The starting design was a 63-residue minibinder that sat with its first strand paired against a strand of the target, an SMP-30/Gluconolactonase/LRE-like region domain-containing protein from Verrucomicrobiota.

Starting design: MIIYYYYMSVKDKDGNVYDVYVNEDGEYFYLKVDPDTFEEIGFSAISSDPDELLEAGEYYEIN

Target: MLNTDSGNVIAKIDISGDPDEIFYDSKYHRIYTLCGAGKINILDQIDPNTYAVSTKIDTKDGARTGLFVPERQALFVAIPHRGSQDAEIREYKIE

This is the structural model for those sequences.
């Protein structure tokens, strides 16, 4: 429920896919979510109280651990070993 | 996108286990893992060259 007229801030976030980590980018007013099914969601601010998914980035199965480093404007994601999937860390530049 | 590749695993004196990753420019990231399951716990602030930490005797290499 949005409460835009009372001075209270209520954030409405559509976080489908059961995100494992959530990061807030205060510079660009965006939310980043990491889902273990292998997705990054970028949520843009629609209004002061509402964020909605604008971009989805495919990663790899099990990639649920990350770090947002605002000074580099970068999201780091740990890709785990899964059968033929080699473990690695990916640095995504988020502009 | 920049990729960091697995380099080695290390253990500190307190029993914390890290998987160390390195990119082509020689930058390191330490990913803390559960010492029993090796599942990822999270990124650490450690970015030192692991060979230097091993030489100093603060860490030791594990398989």
């Amino acid at each position: 429920m949005l409460n835009t007229d009372s001075g209270n801030v209520i954030a409405k976030i559509d976080i489908s896919g059961d995100p494992d980590e959530i990061f807030y980018d205060s510079k660009y007013h965006r939310i980043y979510t990491l889902c273990g099914a292998g997705k990054i969601n970028i949520l843009d601010q629609i209004d002061p109280n509402t964020y909605a998914v604008s971009t989805k980035i495919d990663t790899k199965d099990g990639a649920r651990t990350g770090l947002f480093v605002p000074e580099r404007q970068a999201l780091f994601v740990a890709i785990p070993h899964r059968g033929s999937q080699d473990a690695e860390i990916r640095e995504y530049k988020i502009e | 996108m920049i990729i960091y590749y697995y380099y080695m695993s290390v253990k500190d004196k307190d029993g914390n286990v890290y998987d160390v990753y390195v990119n082509e420019d020689g930058e390191y990231f330490y990913l803390k893992v559960d010492p029993d399951t090796f599942e990822e716990i999270g990124f650490s602030a450690i970015s030192s060259d692991p060979d230097e930490l091993l030489e100093a005797g603060e860490y030791y290499e594990i398989n």

None of these binders was made or tested; all structures and binding effects are computed predictions.

Binder Ile2 and Tyr4 made backbone hydrogen bonds with target Glu91 and Ile89, respectively. Alongside this pairing, binder Phe29, Leu31 and Phe43 covered a largely hydrophobic target patch around Leu67, Phe76, Ala78 and Ile89. Below, all residues numbered 65 or higher are the target's, and the rest are the binder's. Each round was compared with the reference, the best design up to that point.

Round 1 introduced Y4M/I41T/F43M. Tyr4 had touched Phe76, Ile89 and Glu91, Ile41 had grazed Thr65, and Phe43 had spanned the hydrophobic patch. Grafting these substitutions onto the starting design loosened its predicted grip. Met4 kept the backbone pairing but lost the hydrogen bond to Glu91, Thr41 made no steady contact, and Met43 missed Thr65 and Ala78. Flexible methionines may cover this surface less well than aromatic rings.

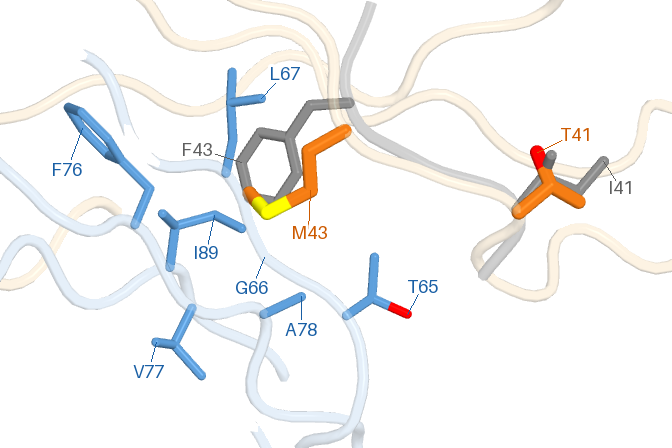
F43M and I41T near target Thr65, Leu67 and Phe76, with old side chains gray, new ones orange and target residues blue. Only one of the repeated predictions is pictured each time, with dashes for its possible hydrogen bonds; the description keeps to bonds found in a majority of the models.

Round 2 tried F29V/E40T/F43Q, where Phe29 had rested on Phe76, Glu40 on Thr65 and Phe43 across the patch. For this variant, modelled binding deteriorated. Val29 only brushed Phe76, Thr40 lost steady contact, and Gln43 reached just Leu67. A polar amide is probably a poor cover for so nonpolar a surface.

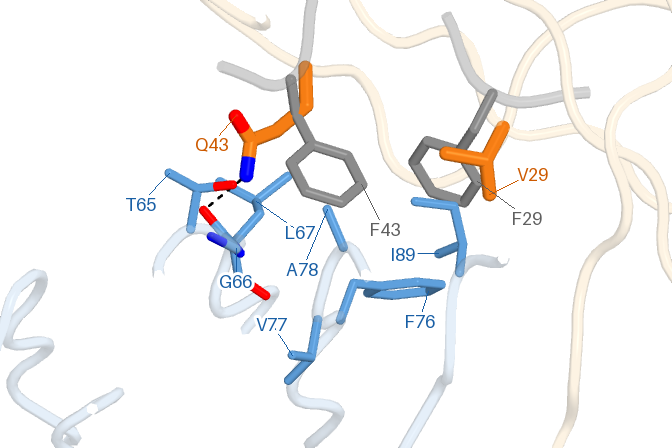
F43Q and F29V beside target Leu67, Phe76 and Ile89.

Round 3 brought Y4E/L31F/F43I. Tyr4 and Phe43 had shared Phe76 and Ile89, while Leu31 had met Ala78. With these in the sequence, predicted affinity was far lower. The binder could not be placed reliably, so no contacts explain the result, though a charge beside the hydrophobic patch is a plausible cost.

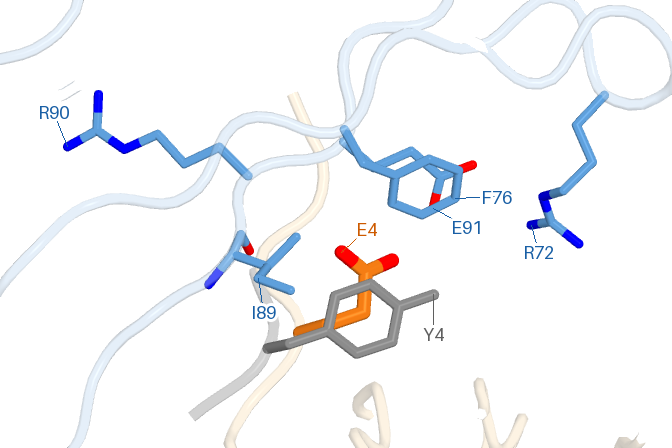
Y4E with target Phe76, Ile89 and Glu91.

In round 4, I3H/Y4D/I41N replaced Ile3, which lay against Glu88, Tyr4 on Phe76 and Ile89, and Ile41 at the edge of Thr65. Adding them to the reference greatly loosened its modelled grip. No dependable pose emerged; short, charged aspartate presumably could not supply the tyrosine's packing.

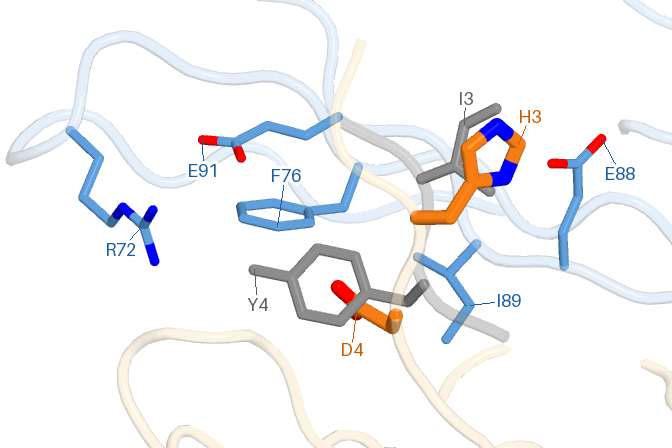
Y4D and I3H near target Phe76, Glu88 and Ile89.

Round 5 applied I2T/I3R/S47N. Ile2 had paired with Glu91, Ile3 had leaned on Glu88, and Ser47 had no steady partner. Predicted binding improved, and the variant became the reference. Thr2 kept the backbone bond and Asn47 stayed clear of the target, while Arg3 formed a salt bridge with Glu88. That charge pair is the likeliest source of the gain, despite the nearby positive charge of target Arg90.

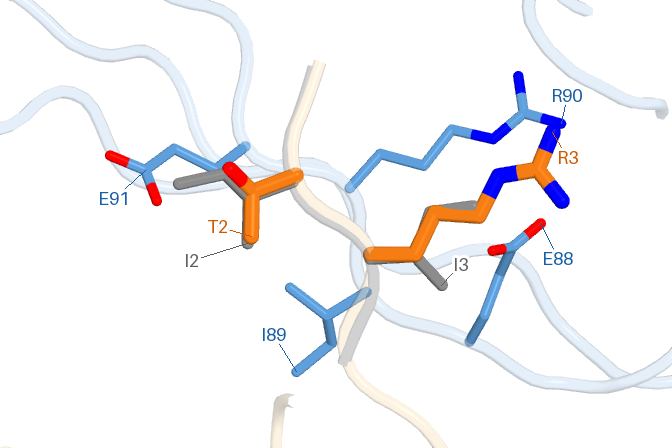
I2T and I3R opposite target Glu88, Arg90 and Glu91.

Round 6 made T2I/Y4R/N47D, changing the residues paired with Glu91 and Ile89 and a loop residue outside the interface. Once these were in place, expected affinity was far lower. There was no trustworthy pose to inspect. Since the starting design had accommodated Ile2, suspicion falls mainly on exchanging the Tyr4 ring for a charged side chain.

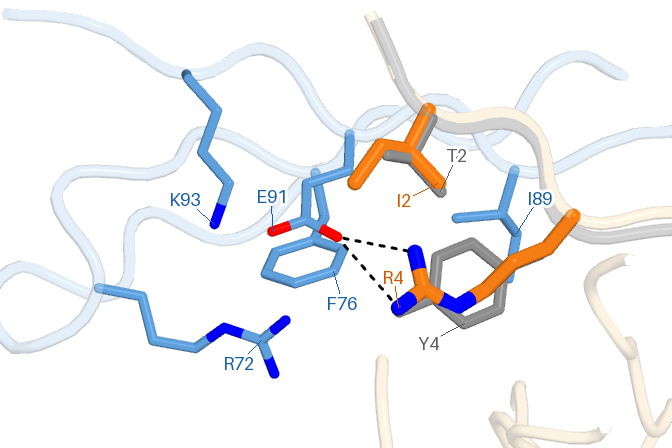
Y4R and T2I near target Phe76, Ile89 and Glu91.

Round 7 tried M1A/F29L/G42T. Met1 had lain on Arg90 and Tyr92, Phe29 had met Phe76, and Gly42 had skimmed Thr65. Grafting them on left the predicted grip about the same, and the reference stood. Ala1 kept only Tyr92, Leu29 reached both Phe76 and Ile89, and Thr42 remained marginal. Either these positions are tolerant or small gains and losses cancelled.

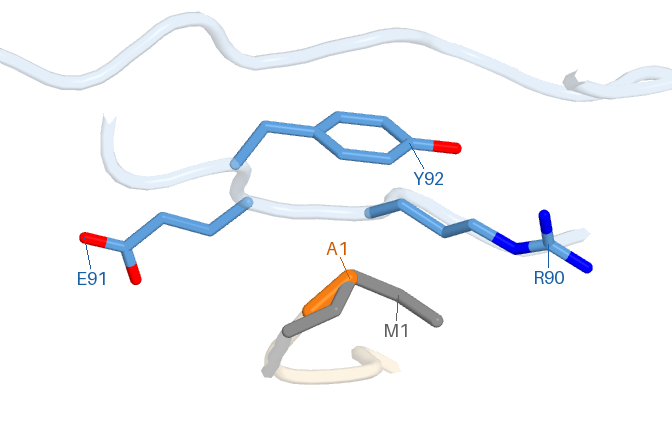
M1A beside target Arg90 and Tyr92.

Round 8 placed F38Y/E40Q/S44A in the binder's loops. Of the old residues, only Glu40 had reached the target, lightly, at Thr65 and Pro80. For this variant, computed binding improved, and all three substitutions were carried forward. Gln40 settled against Pro80, whereas Tyr38 and Ala44 made no steady contact. A neutral side chain may suit this uncharged spot better than a carboxylate.

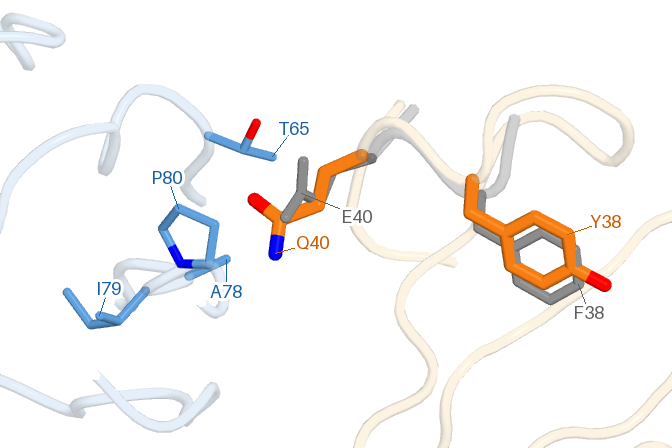
E40Q and F38Y with target Thr65 and Pro80.

Round 9 introduced T2I/I41L/A44S. Thr2 had paired with Glu91, Ile41 had grazed Thr65, and Ala44 had no steady partner. Predicted affinity was essentially unchanged, so the reference was kept. Ile2 made the same contacts as threonine, and Leu41 and Ser44 held none. Position 2 probably works mostly through its backbone.

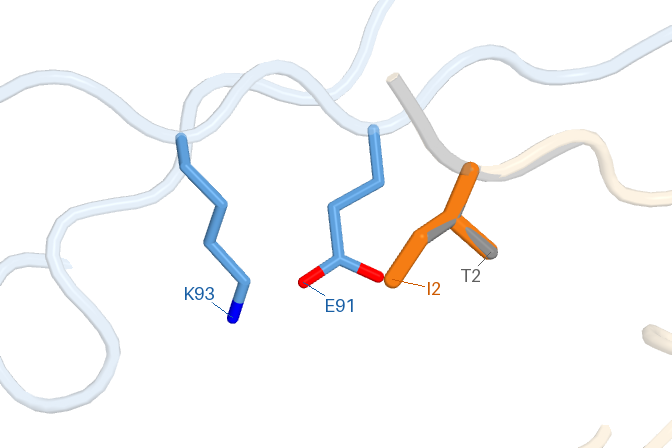
T2I near target Glu91 and Lys93.

In round 10, R3Q/Y21L/F29L replaced the arginine bridging to Glu88, the tyrosine lying along Ala87, Glu88 and Ile89, and the phenylalanine on Phe76. Together they loosened the modelled grip severely, leaving no reliable pose. Leu29 had been tolerated in round 7, which points toward the loss of Arg3, Tyr21 or both.

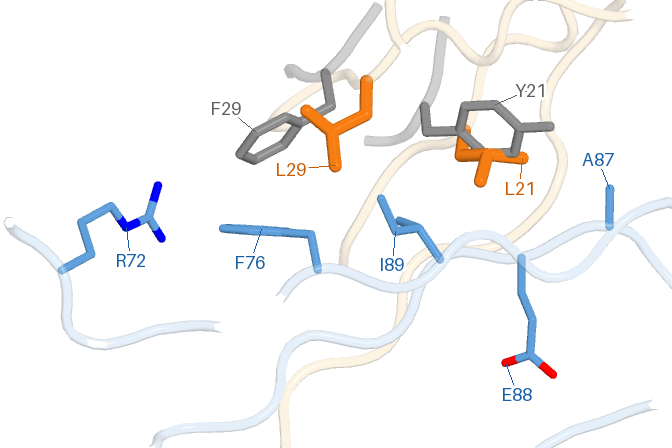
Y21L and F29L beside target Phe76, Ala87 and Ile89.

Round 11 brought Y6R/E27P/F29A. Tyr6 had brushed Ala87, Glu27 had formed a salt bridge with Arg72, and Phe29 had touched Phe76. Binding was predicted to deteriorate. Arg6 found no steady partner, Pro27 met Arg72 without a complementary charge, and Ala29 scarcely reached Ile89. The lost bridge may have mattered, and proline, lacking a backbone NH, may also have disturbed the third strand.

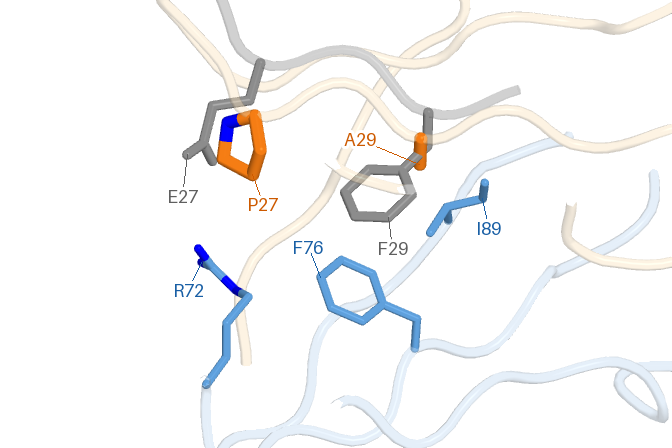
F29A and E27P with target Arg72, Phe76 and Ile89.

Round 12 applied R3T/Y4E/A45E. Arg3 had bridged to Glu88, Tyr4 had engaged Phe76, Ile89 and Glu91, and Ala45 had no lasting contact. With these in the sequence, computed affinity was far lower. Thr3 offered Glu88 a hydrogen bond in place of the bridge, and Glu45 stayed unengaged. Glu4 kept the backbone pairing but put a negative charge against hydrophobic residues and near Glu91, suggesting both a desolvation cost and repulsion.

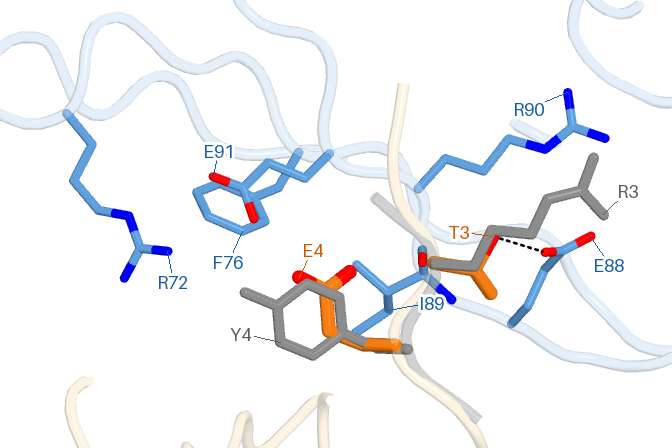
Y4E and R3T opposite target Phe76, Glu88 and Glu91.

Round 13 tried Y21M/F29Y/F43S, where Tyr21 had covered Ala87 through Ile89, Phe29 had met Phe76, and Phe43 had filled the patch. Grafting them onto the reference greatly weakened its predicted hold. The binder's placement was uncertain, but removing two rings, one for a small polar serine, probably left too little nonpolar surface.

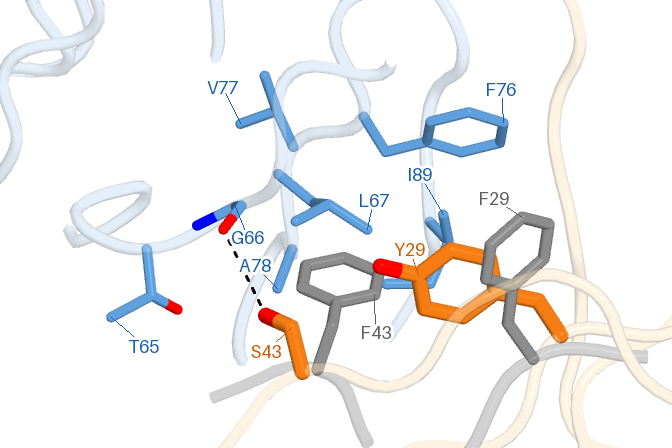
F43S and F29Y near target Leu67, Phe76 and Ala78.

Round 14 made Y4S/Y21W/E27Y. Tyr4 and Tyr21 had both touched Ile89, and Glu27 had paired with Arg72. For this variant, modelled binding deteriorated sharply. Without a credible pose, the effects of a small residue at position 4, a bulkier ring at 21 and a missing charge at 27 could not be separated.

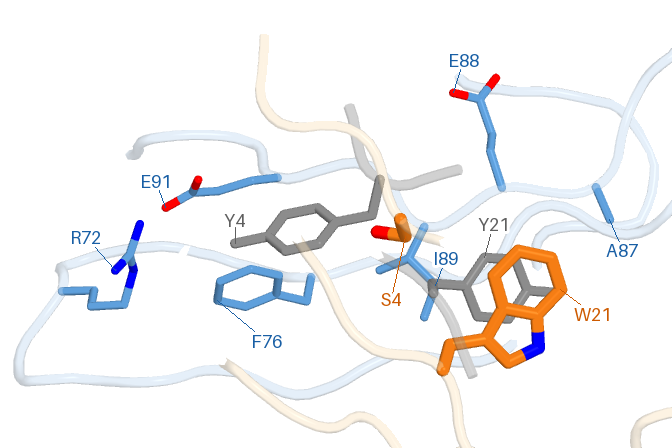
Y21W and Y4S with target Phe76, Glu88 and Ile89.

Round 15 introduced F29T/Q40I/I41L. Phe29 had rested on Phe76, Gln40 on Pro80 and Ile41 faintly on Thr65. Once these were in place, predicted affinity was higher, and the variant became the reference. Thr29 met Ile89, Ile40 lay against Thr65, and Leu41 made no steady contact. Tyr4 also gained packing with Glu91 and Phe43 with Val77, while Tyr21 left Ala87. The β-branched newcomers may have let the binder seat more closely, though no single substitution can be credited.

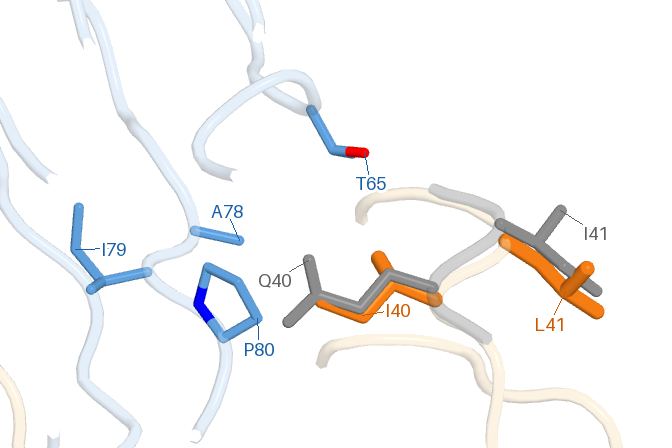
Q40I and I41L beside target Thr65 and Pro80.

In round 16, M1I/R3Y/E27D altered Met1, which lay on Arg90 and Tyr92, and the residues bridging to Glu88 and Arg72. Adding them loosened the computed grip. Ile1 kept methionine's partners, but Tyr3 leaned on Arg90 instead of Glu88, and the shorter Asp27 no longer held Arg72. Losing both salt bridges is the likely explanation.

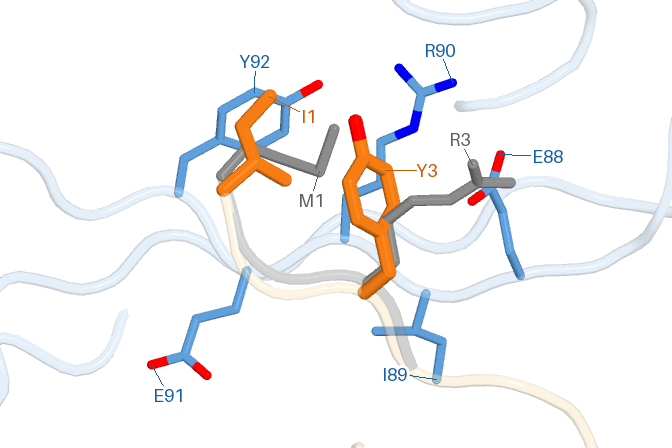
M1I and R3Y near target Glu88, Arg90 and Tyr92.

Round 17 brought Y21N/L31V/F43I. Tyr21 had touched Glu88 and Ile89, Leu31 had met Ala78, and Phe43 had stretched from Thr65 to Ile89. Binding was expected to deteriorate greatly. Asn21 kept only Ile89, Val31 moved from Ala78 to Ile89, and Ile43 lost Thr65 and Ile89. All three side chains were smaller, suggesting that this face needs bulk as well as hydrophobicity.

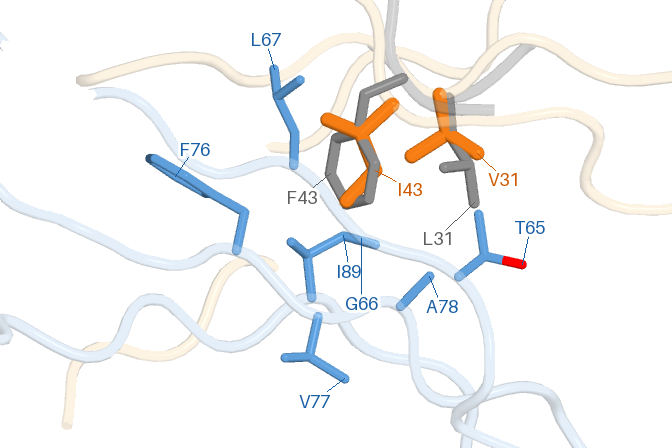
F43I and L31V with target Thr65, Ala78 and Ile89.

Round 18 applied M1R/T2N/R3H. Met1 had touched Arg90 and Tyr92, Thr2 had paired with Glu91, and Arg3 had bridged to Glu88. With these in the sequence, modelled affinity was lower. Arg1 kept only Tyr92, Asn2 added a hydrogen bond to Glu91, and His3 hydrogen-bonded to Glu88 while resting on Arg90. The new contacts apparently did not repay the lost salt bridge and packing.

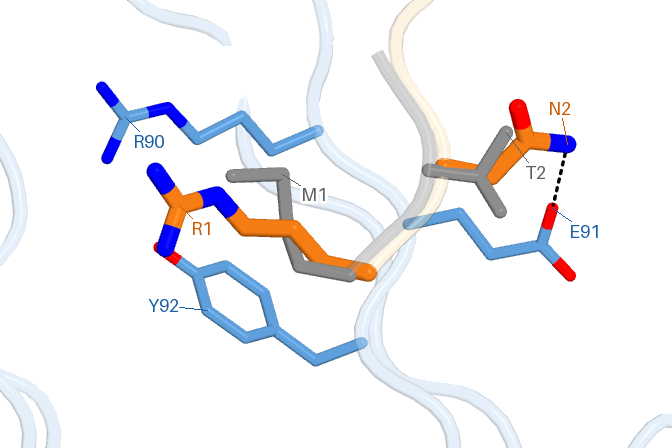
M1R and T2N beside target Arg90, Glu91 and Tyr92.

Round 19 tried Y4E/Y38F/F43E. Tyr4 and Phe43 had covered the patch around Phe76 and Ile89, while Tyr38 had no steady contact. Grafting these onto the reference drastically loosened its predicted grip. No reliable pose was found, plausibly because the original one would press two carboxylates against nonpolar surface.

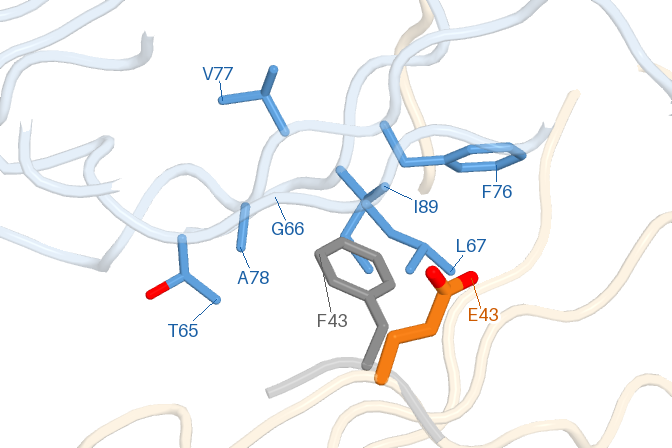
F43E laid onto the earlier design's pose, near target Leu67, Phe76 and Ile89.

The best design was the reference from round 15, which differed from the start by I2T/I3R/F29T/F38Y/E40I/I41L/S44A/S47N. It was predicted to bind far better than the starting design, and its interface was modelled with confidence.

Final design: MTRYYYYMSVKDKDGNVYDVYVNEDGEYTYLKVDPDTYEILGFAAINSDPDELLEAGEYYEIN

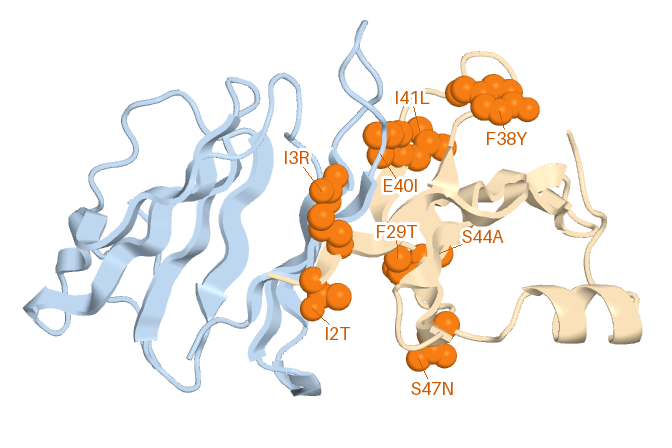
The whole final complex, with the target pale blue, the binder pale orange and side chains that differ from the start as orange spheres.

The predictions favor a binder that pairs the backbone of positions 2 and 4 with target Glu91 and Ile89 and lays aromatic rings over the adjoining surface. Binder Tyr4 covered Phe76 and Ile89 while hydrogen-bonding to Glu91, Tyr21 lay along Glu88 and Ile89, and Phe43 spanned the hydrophobic patch, with Leu31 beside it on Ala78. Every round that replaced one of these three rings fared worse, although each substitution came with others.

Around that core, the predictions favor long, complementary charges: arginine at binder position 3 for target Glu88, and glutamate at 27 for target Arg72. Glutamine or isoleucine at 40 accompanied gains, position 29 did not need a ring, and position 2 accepted threonine or isoleucine. They argue against giving up either salt bridge, against smaller side chains at 21 or 43, and most consistently against a charge of either sign at position 4.